Researcher: The target is a DUF504 domain-containing protein from a Thermoplasmata archaeon.

Target sequence: MKIKELINKLKWHPGYDFDRVRIWYISRGKQGNIDYIDGNDIKSIGEIFIETSKASIPYHRILRIEYNGKTIFERQEK

Starting nanobody, numbered sequentially along the chain: EVQLQASGGGFVQPGGSLRLSCAASGSTISDYDIGWFRQAPGKEREFVSAIDDDGDDTSYYADSVKGRFTISRDNSKNTVYLQMNSLRAEDTATYYCAPITPDYNWRNYDYWGQGTQVTVSS

In silico complex, binder last:
């Protein structure tokens, strides 16, 4: 399942509460910081980006997704 | 602060190719991702391609250009390139390059420079 498909499932599937989602991403390359957005920050789930009011975060930068504080997706690091 | 200059635009027939250059001056671009964006008259500026600063030059593309455009970086020349192949009329736009800051807020940038015009027409 593509990461966009997973995020759409978390947003729209009645078994999930999107407000309980946290998405962690790498803000720089190999030496970058790790930061996060919460489900309620997301305005749209776009073609290549997740959009908030302030950011367009590309899917390949997403490191892991948590639901209720538990990891449900984690990208294998290089 | 890094300042970027896009160049290499021109007139080309459908199916043709162009290579755009994004040259940095006054500083290095090694701390930032570099992105290409484009804007046609009457449309919002849209993302085209970006290349990461992760040492592996990871690159990503809008679906509309994937397979036709290739972004590359030459840090020794402080320049990023966009090779555009199999050009189509819908690729006609002013093309801009800009650093993508770690907060990914490029949609809110106030300054984009003049860009370089690409016109694809028979």
């Amino acid at each position: 399942m593509k990461i966009k498909e997973l995020i759409n499932k978390l947003k729209w599937h009645p078994g999930y509460d999107f407000d309980r989602v946290r998405i962690w991403y790498i803000s720089r390359g190999k030496q970058g910081n790790i930061d996060y957005i919460d489900g309620n920050d997301i305005k749209s789930i776009g073609e290549i980006f997740i959009e908030t009011s302030k950011a367009s975060i590309p899917y390949h930068r997403i490191l892991r997704i948590e639901y209720n504080g538990k990891t449900i997706f984690e990208r294998q690091e290089k | 602060e890094v300042q970027l200059q896009a160049s290499g635009g021109g007139f080309v027939q459908p199916g043709g190719s162009l290579r755009l250059s994004c040259a940095a001056s006054g500083s290095t671009i090694s701390d930032y991702d570099i992105g290409w964006f484009r804007q046609a008259p009457g449309k919002e500026r849209e993302f085209v391609s970006a290349i990461d600063d992760d040492g592996d030059d990871t690159s990503y593309y809008a679906d509309s250009v994937k397979g036709r455009f290739t972004i590359s970086r030459d840090n020794s020349k402080n320049t990023v390139y966009l090779q555009m192949n199999s050009l189509r009329a819908e690729d006609t736009a002013t093309y801009y390059c800009a650093p993508i800051t770690p907060d990914y807020n490029w949609r809110n940038y106030d300054y984009w420079g003049q860009g370089t015009q690409v016109t694809v027409s028979s």

Modeller: All structures and outcomes here are computed predictions, and none rests on a measurement.

Researcher: The first round is I100V in the binder's CDR3, where the isoleucine has no steady contact with the target. Is it worth making?

Modeller: Probably not; binding is predicted to fall sharply. The variant has no reliable placement on the target. Valine is only one carbon smaller, and the contacts don't explain the loss. The isoleucine may help support the loop from within the binder.

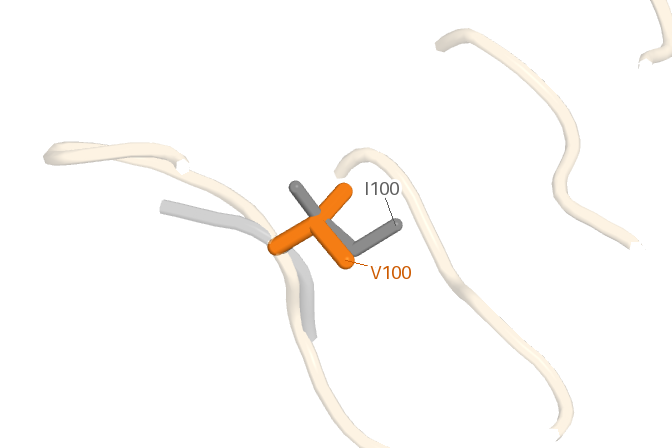
I100V laid onto the earlier pose, with the old side chain gray and the new one orange; target residues, blue in close-ups, are too distant to appear here. Dashes in these pictures mark polar contacts in a single prediction; only those that persist from model to model count as bonds in the text.

Researcher: Binder Y104, in CDR3, lies against target Y25, S27, S56, I57 and P58. It hydrogen-bonds to target R61 and the I26 backbone, and pairs backbone to backbone with S56. True or false: Y104M strengthens binding.

Modeller: False; predicted binding gets much weaker, and no convincing complex emerges. Methionine could still make backbone bonds, but it lacks the flat ring and hydroxyl that probably fit tyrosine to this site.

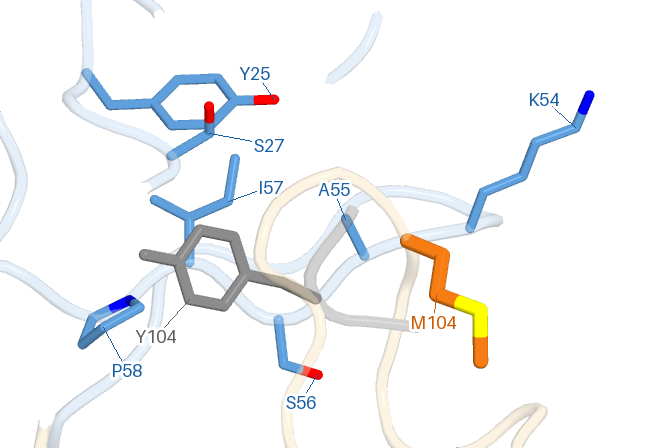
Y104M laid onto the earlier pose, with target Y25, S27 and K54 through P58.

Researcher: Its neighbour in the binder, D103, only grazes target K54 and A55. How does D103Q bind compared with the running best?

Modeller: Far more weakly, according to the prediction, and its position on the target becomes uncertain. Such light contacts hardly explain that. Aspartate may shape the CDR3 turn, or its charge may help attract the target's basic residues.

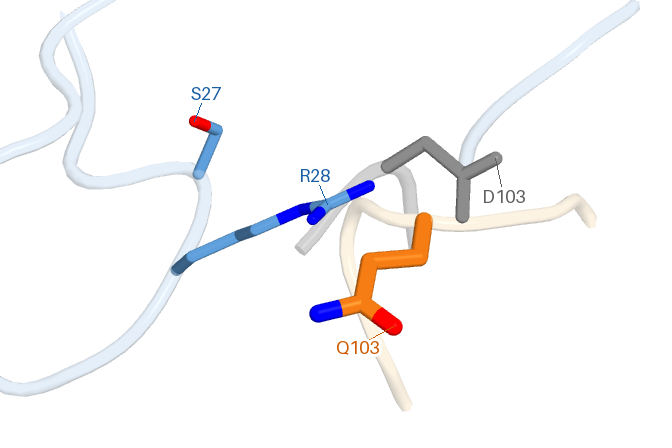
D103Q, shown with target S27 and R28.

Researcher: Binder P102, also in CDR3, rests against target S27 and R28. Quick check on P102V: gain, loss, or wash?

Modeller: A large predicted loss, with no dependable binding arrangement. Valine is nonpolar and similar in size, but it cannot restrain the backbone as proline's ring does. That restraint may position the loop.

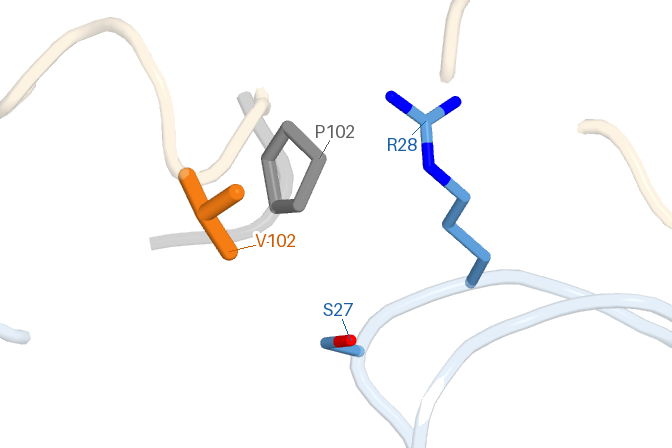
P102V laid onto the earlier pose, with target S27 and R28.

Researcher: I'm thinking about T58Y in the binder's CDR2, where threonine just brushes target H60. Worth it?

Modeller: Probably, yes. A gain in binding is predicted. The tyrosine packs against target H60, while binder Y104 loses its packing with target S27. The larger aromatic side chain likely covers a histidine surface that threonine scarcely reaches. T58Y is carried forward into the running best.

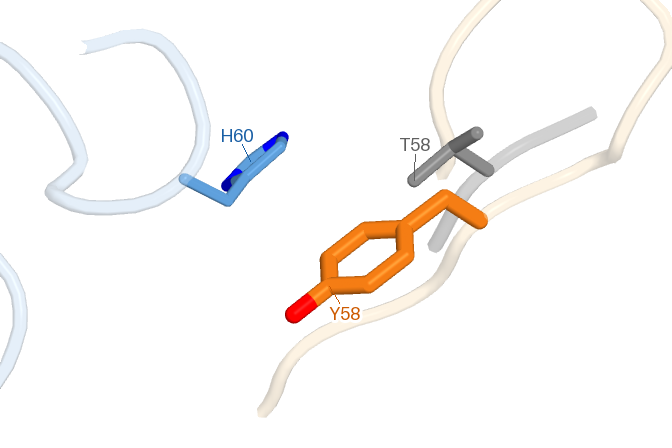
T58Y, shown with target H60.

Researcher: With T58Y in place, binder D103 still only skims target K54 and A55. True or false: D103Q strengthens binding on this background.

Modeller: False; modelled binding is again much weaker, with no trustworthy pose. The added CDR2 packing does not make up for whatever aspartate supplies, be it loop shape or charge.

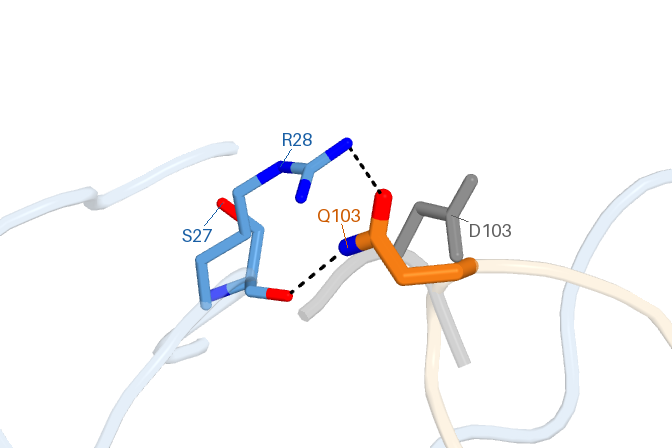
D103Q, shown with target S27 and R28.

Researcher: In the running best, binder P102 sits against target R28. How does the P102E variant compare?

Modeller: It is expected to bind far more weakly, and it cannot be placed with confidence. Glutamate could in principle pair with the arginine, but like valine it removes the proline ring. Both results suggest that backbone shape matters here.

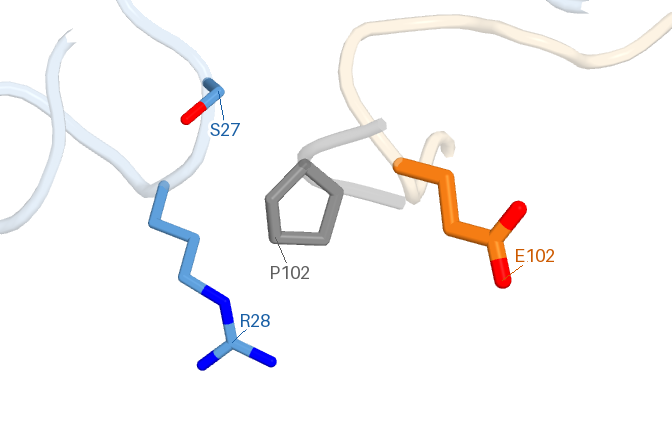
P102E laid onto the earlier pose, with target S27 and R28.

Researcher: Binder Y104 now packs against target Y25, I57, P58 and R61, with hydrogen bonds to R61 and the backbones of I26 and S56. Is Y104V a gain, a loss, or a wash?

Modeller: A loss, predicted to be large. No well-defined complex remains. Short, branched valine probably cannot span the surface that tyrosine covers, and as with methionine, being hydrophobic seems insufficient.

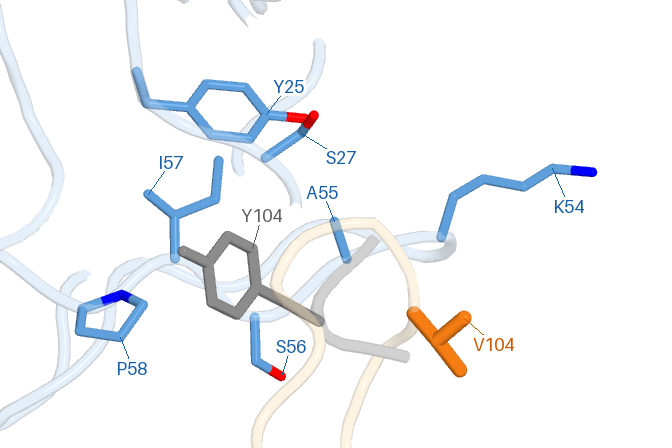
Y104V, shown with target Y25, S27 and K54 through P58.

Researcher: Binder D53, in CDR2, makes only glancing contact with target R61. Is D53F worth making?

Modeller: Probably, yes; binding is predicted to improve. The phenylalanine itself merely grazes target R28, but binder D54 gains a salt bridge to that arginine, while binder Y104 loses its hydrogen bond to target R61. The benefit may be indirect: removing one aspartate from a crowded acidic loop could let its neighbour pair better. D53F joins T58Y in the running best.

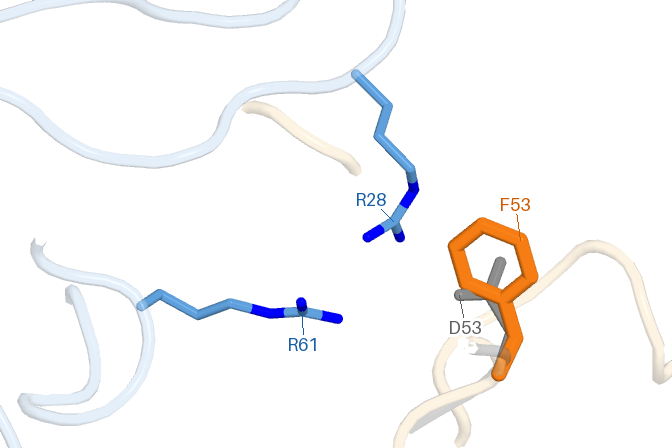
D53F, shown with target R28 and R61.

Researcher: Binder D33, in CDR1, forms salt bridges with target R28 and R61. True or false: D33E strengthens binding.

Modeller: False; computed binding gets far weaker. Glutamate keeps only the bridge to R61. Binder D52 picks up a bridge to target R28, but loses its hydrogen bond to target H60 and its packing against H60 and R61. The charge is unchanged, so the extra carbon probably upsets a closely fitted network.

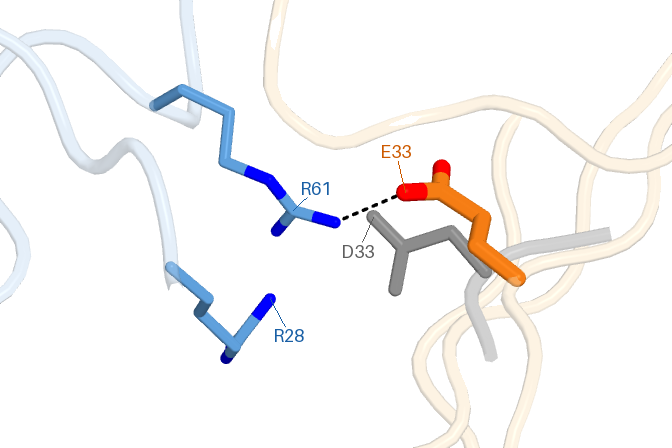
D33E, shown with target R28 and R61.

Researcher: D33S replaces that same binder aspartate, the partner of both target arginines. Describe how it binds compared with the running best.

Modeller: Much more weakly in the prediction, with no settled position on the target. Serine is small and polar but cannot form salt bridges. Together with D33E, this suggests that the site needs both aspartate's charge and its length.

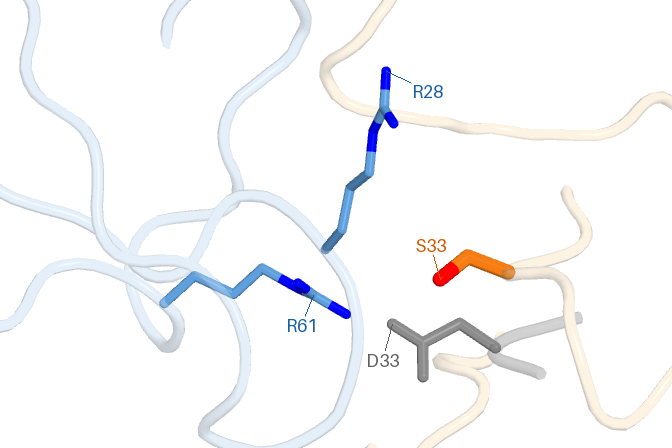
D33S, shown with target R28 and R61.

Researcher: Binder D54, in CDR2, also has salt bridges to target R28 and R61. Quick check on D54N: gain, loss, or wash?

Modeller: A predicted loss. Asparagine makes neither bridge and only brushes R61, and binder D52 stops packing against that arginine. Since asparagine is nearly the same shape as aspartate, the missing charge is the likely cause.

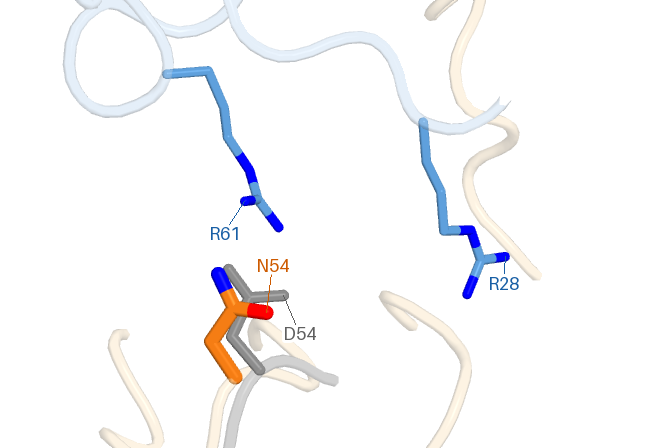
D54N, shown with target R28 and R61.

Researcher: Binder D52, in the same loop, packs against target H60 and R61, with a hydrogen bond to the histidine and a salt bridge to the arginine. Would D52Q be worth it?

Modeller: Probably not; binding is predicted to fall. Glutamine hydrogen-bonds to both residues and still lies against R61, and binder Y104 regains its hydrogen bond to target R61. But the salt bridge and the packing on H60 are gone, and neutral hydrogen bonds apparently don't compensate.

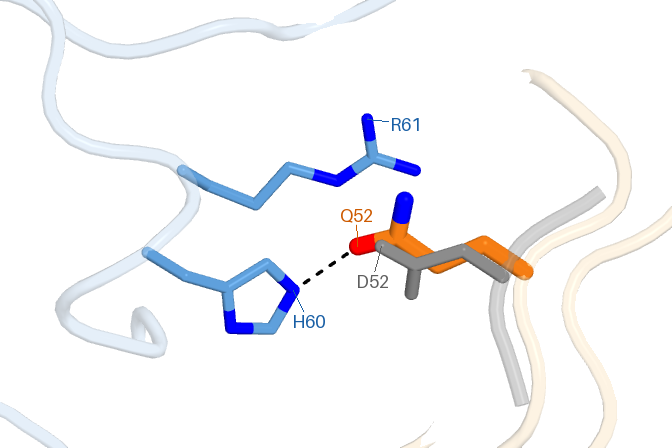
D52Q, shown with target H60 and R61.

Researcher: Binder N105, in CDR3, has just a light contact with target K54. True or false: N105Y strengthens binding.

Modeller: False; binding is expected to weaken greatly, and no credible pose is found. The original contact says little about why. A bulky ring may crowd the loop, or asparagine may favor a turn that positions binder Y104 and W106.

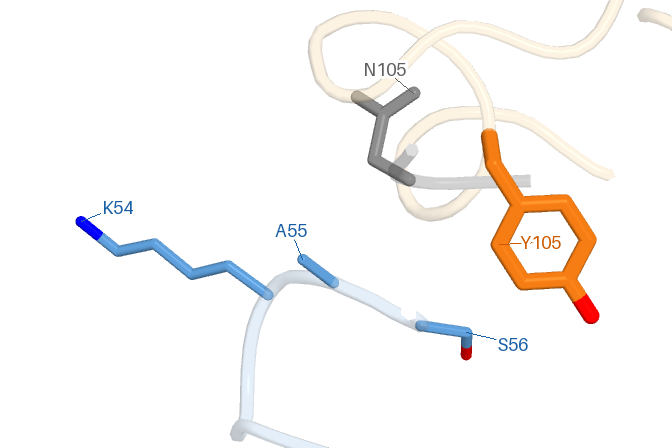
N105Y laid onto the earlier pose, with target K54, A55 and S56.

Researcher: Binder Y104 still contacts target Y25, I57, P58 and R61, and bonds to the I26 and S56 backbones. How does Y104W compare with the running best?

Modeller: It is predicted to bind far more weakly, and its placement is unreliable. Tryptophan is aromatic, but it is bulkier and has no hydroxyl. Taken with methionine and valine, that points to a site fitted to tyrosine's particular shape and hydrogen bonding.

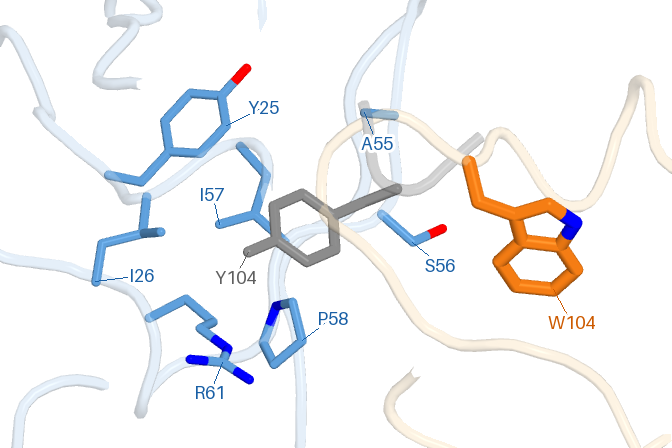
Y104W, shown with target Y25, I26, A55 through P58, and R61.

Researcher: Binder N108, further along CDR3, scarcely reaches target S53 and K54. Is N108G a gain, a loss, or a wash?

Modeller: A large loss in modelled binding, leaving no clear bound arrangement. Those faint contacts don't account for it. Glycine frees the backbone, which may make the loop's binding shape harder to hold.

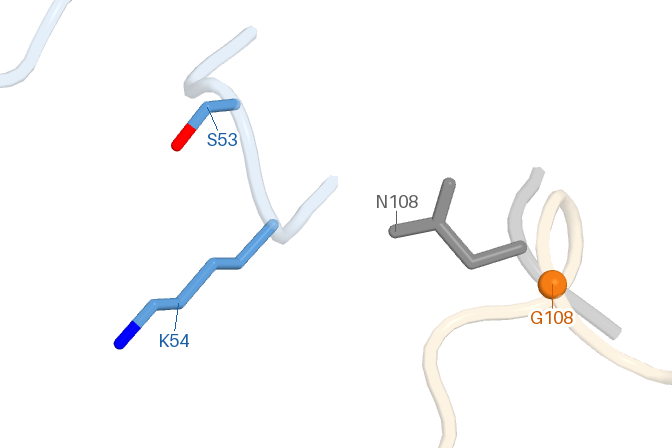
N108G laid onto the earlier pose, with target S53 and K54.

Researcher: I'm thinking about D52E. The binder's aspartate lies against target H60 and R61, hydrogen-bonding to the first and forming a salt bridge with the second. Worth it?

Modeller: Probably not; a steep fall in binding is predicted. Glutamate keeps the hydrogen bond, the salt bridge and the H60 packing, but loses the packing against R61, while binder Y104 regains its hydrogen bond to that arginine. These modest changes don't explain so large a drop. Both glutamate and glutamine are a carbon longer than aspartate, so length may be the shared problem.

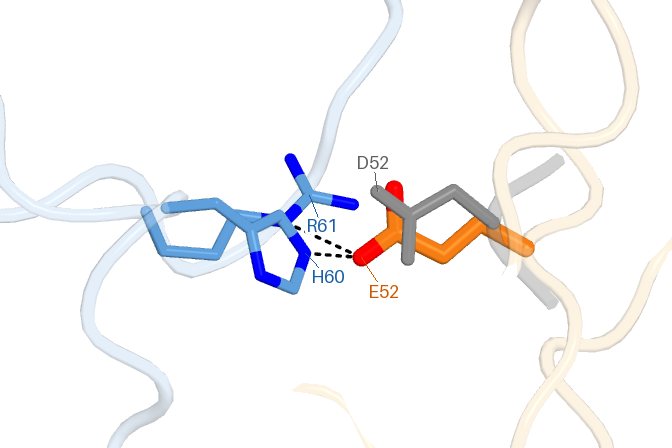
D52E, shown with target H60 and R61.

Researcher: Which design comes out best overall?

Modeller: T58Y+D53F, which is predicted to bind far better than the starting nanobody and has a confidently modelled interface.

Its sequence: EVQLQASGGGFVQPGGSLRLSCAASGSTISDYDIGWFRQAPGKEREFVSAIDFDGDDYSYYADSVKGRFTISRDNSKNTVYLQMNSLRAEDTATYYCAPITPDYNWRNYDYWGQGTQVTVSS

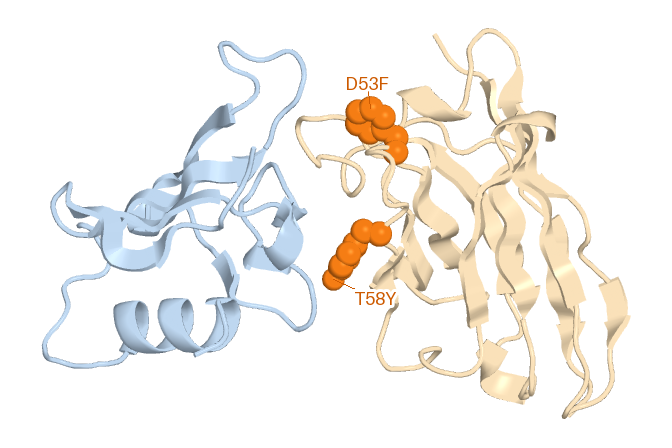
The whole final complex, with the target pale blue, the binder pale orange and the T58Y+D53F side chains as orange spheres.

Researcher: What does this target want from a binder?

Modeller: The predictions favor short acidic side chains facing target R28 and R61. Binder D33 and D54 bridge both arginines, while D52 engages target H60 and R61. Beside them, they favor tyrosine at binder position 58 to cover H60, and phenylalanine over aspartate at 53, probably for its effect on the loop.

In CDR3, they favor P102 against target S27 and R28, and Y104 against target Y25, I57, P58 and R61, with hydrogen bonds to the target's backbone. Binder F47, Y60 and W106 add aromatic packing around target F49, and binder R107 pairs with target E51, though no round tests those positions.

The predictions argue against neutralizing binder D33, D52 or D54, lengthening D33 or D52, or replacing P102 or Y104. They also favor keeping binder I100, D103, N105 and N108, which make little or no contact with the target but may hold CDR3 in shape.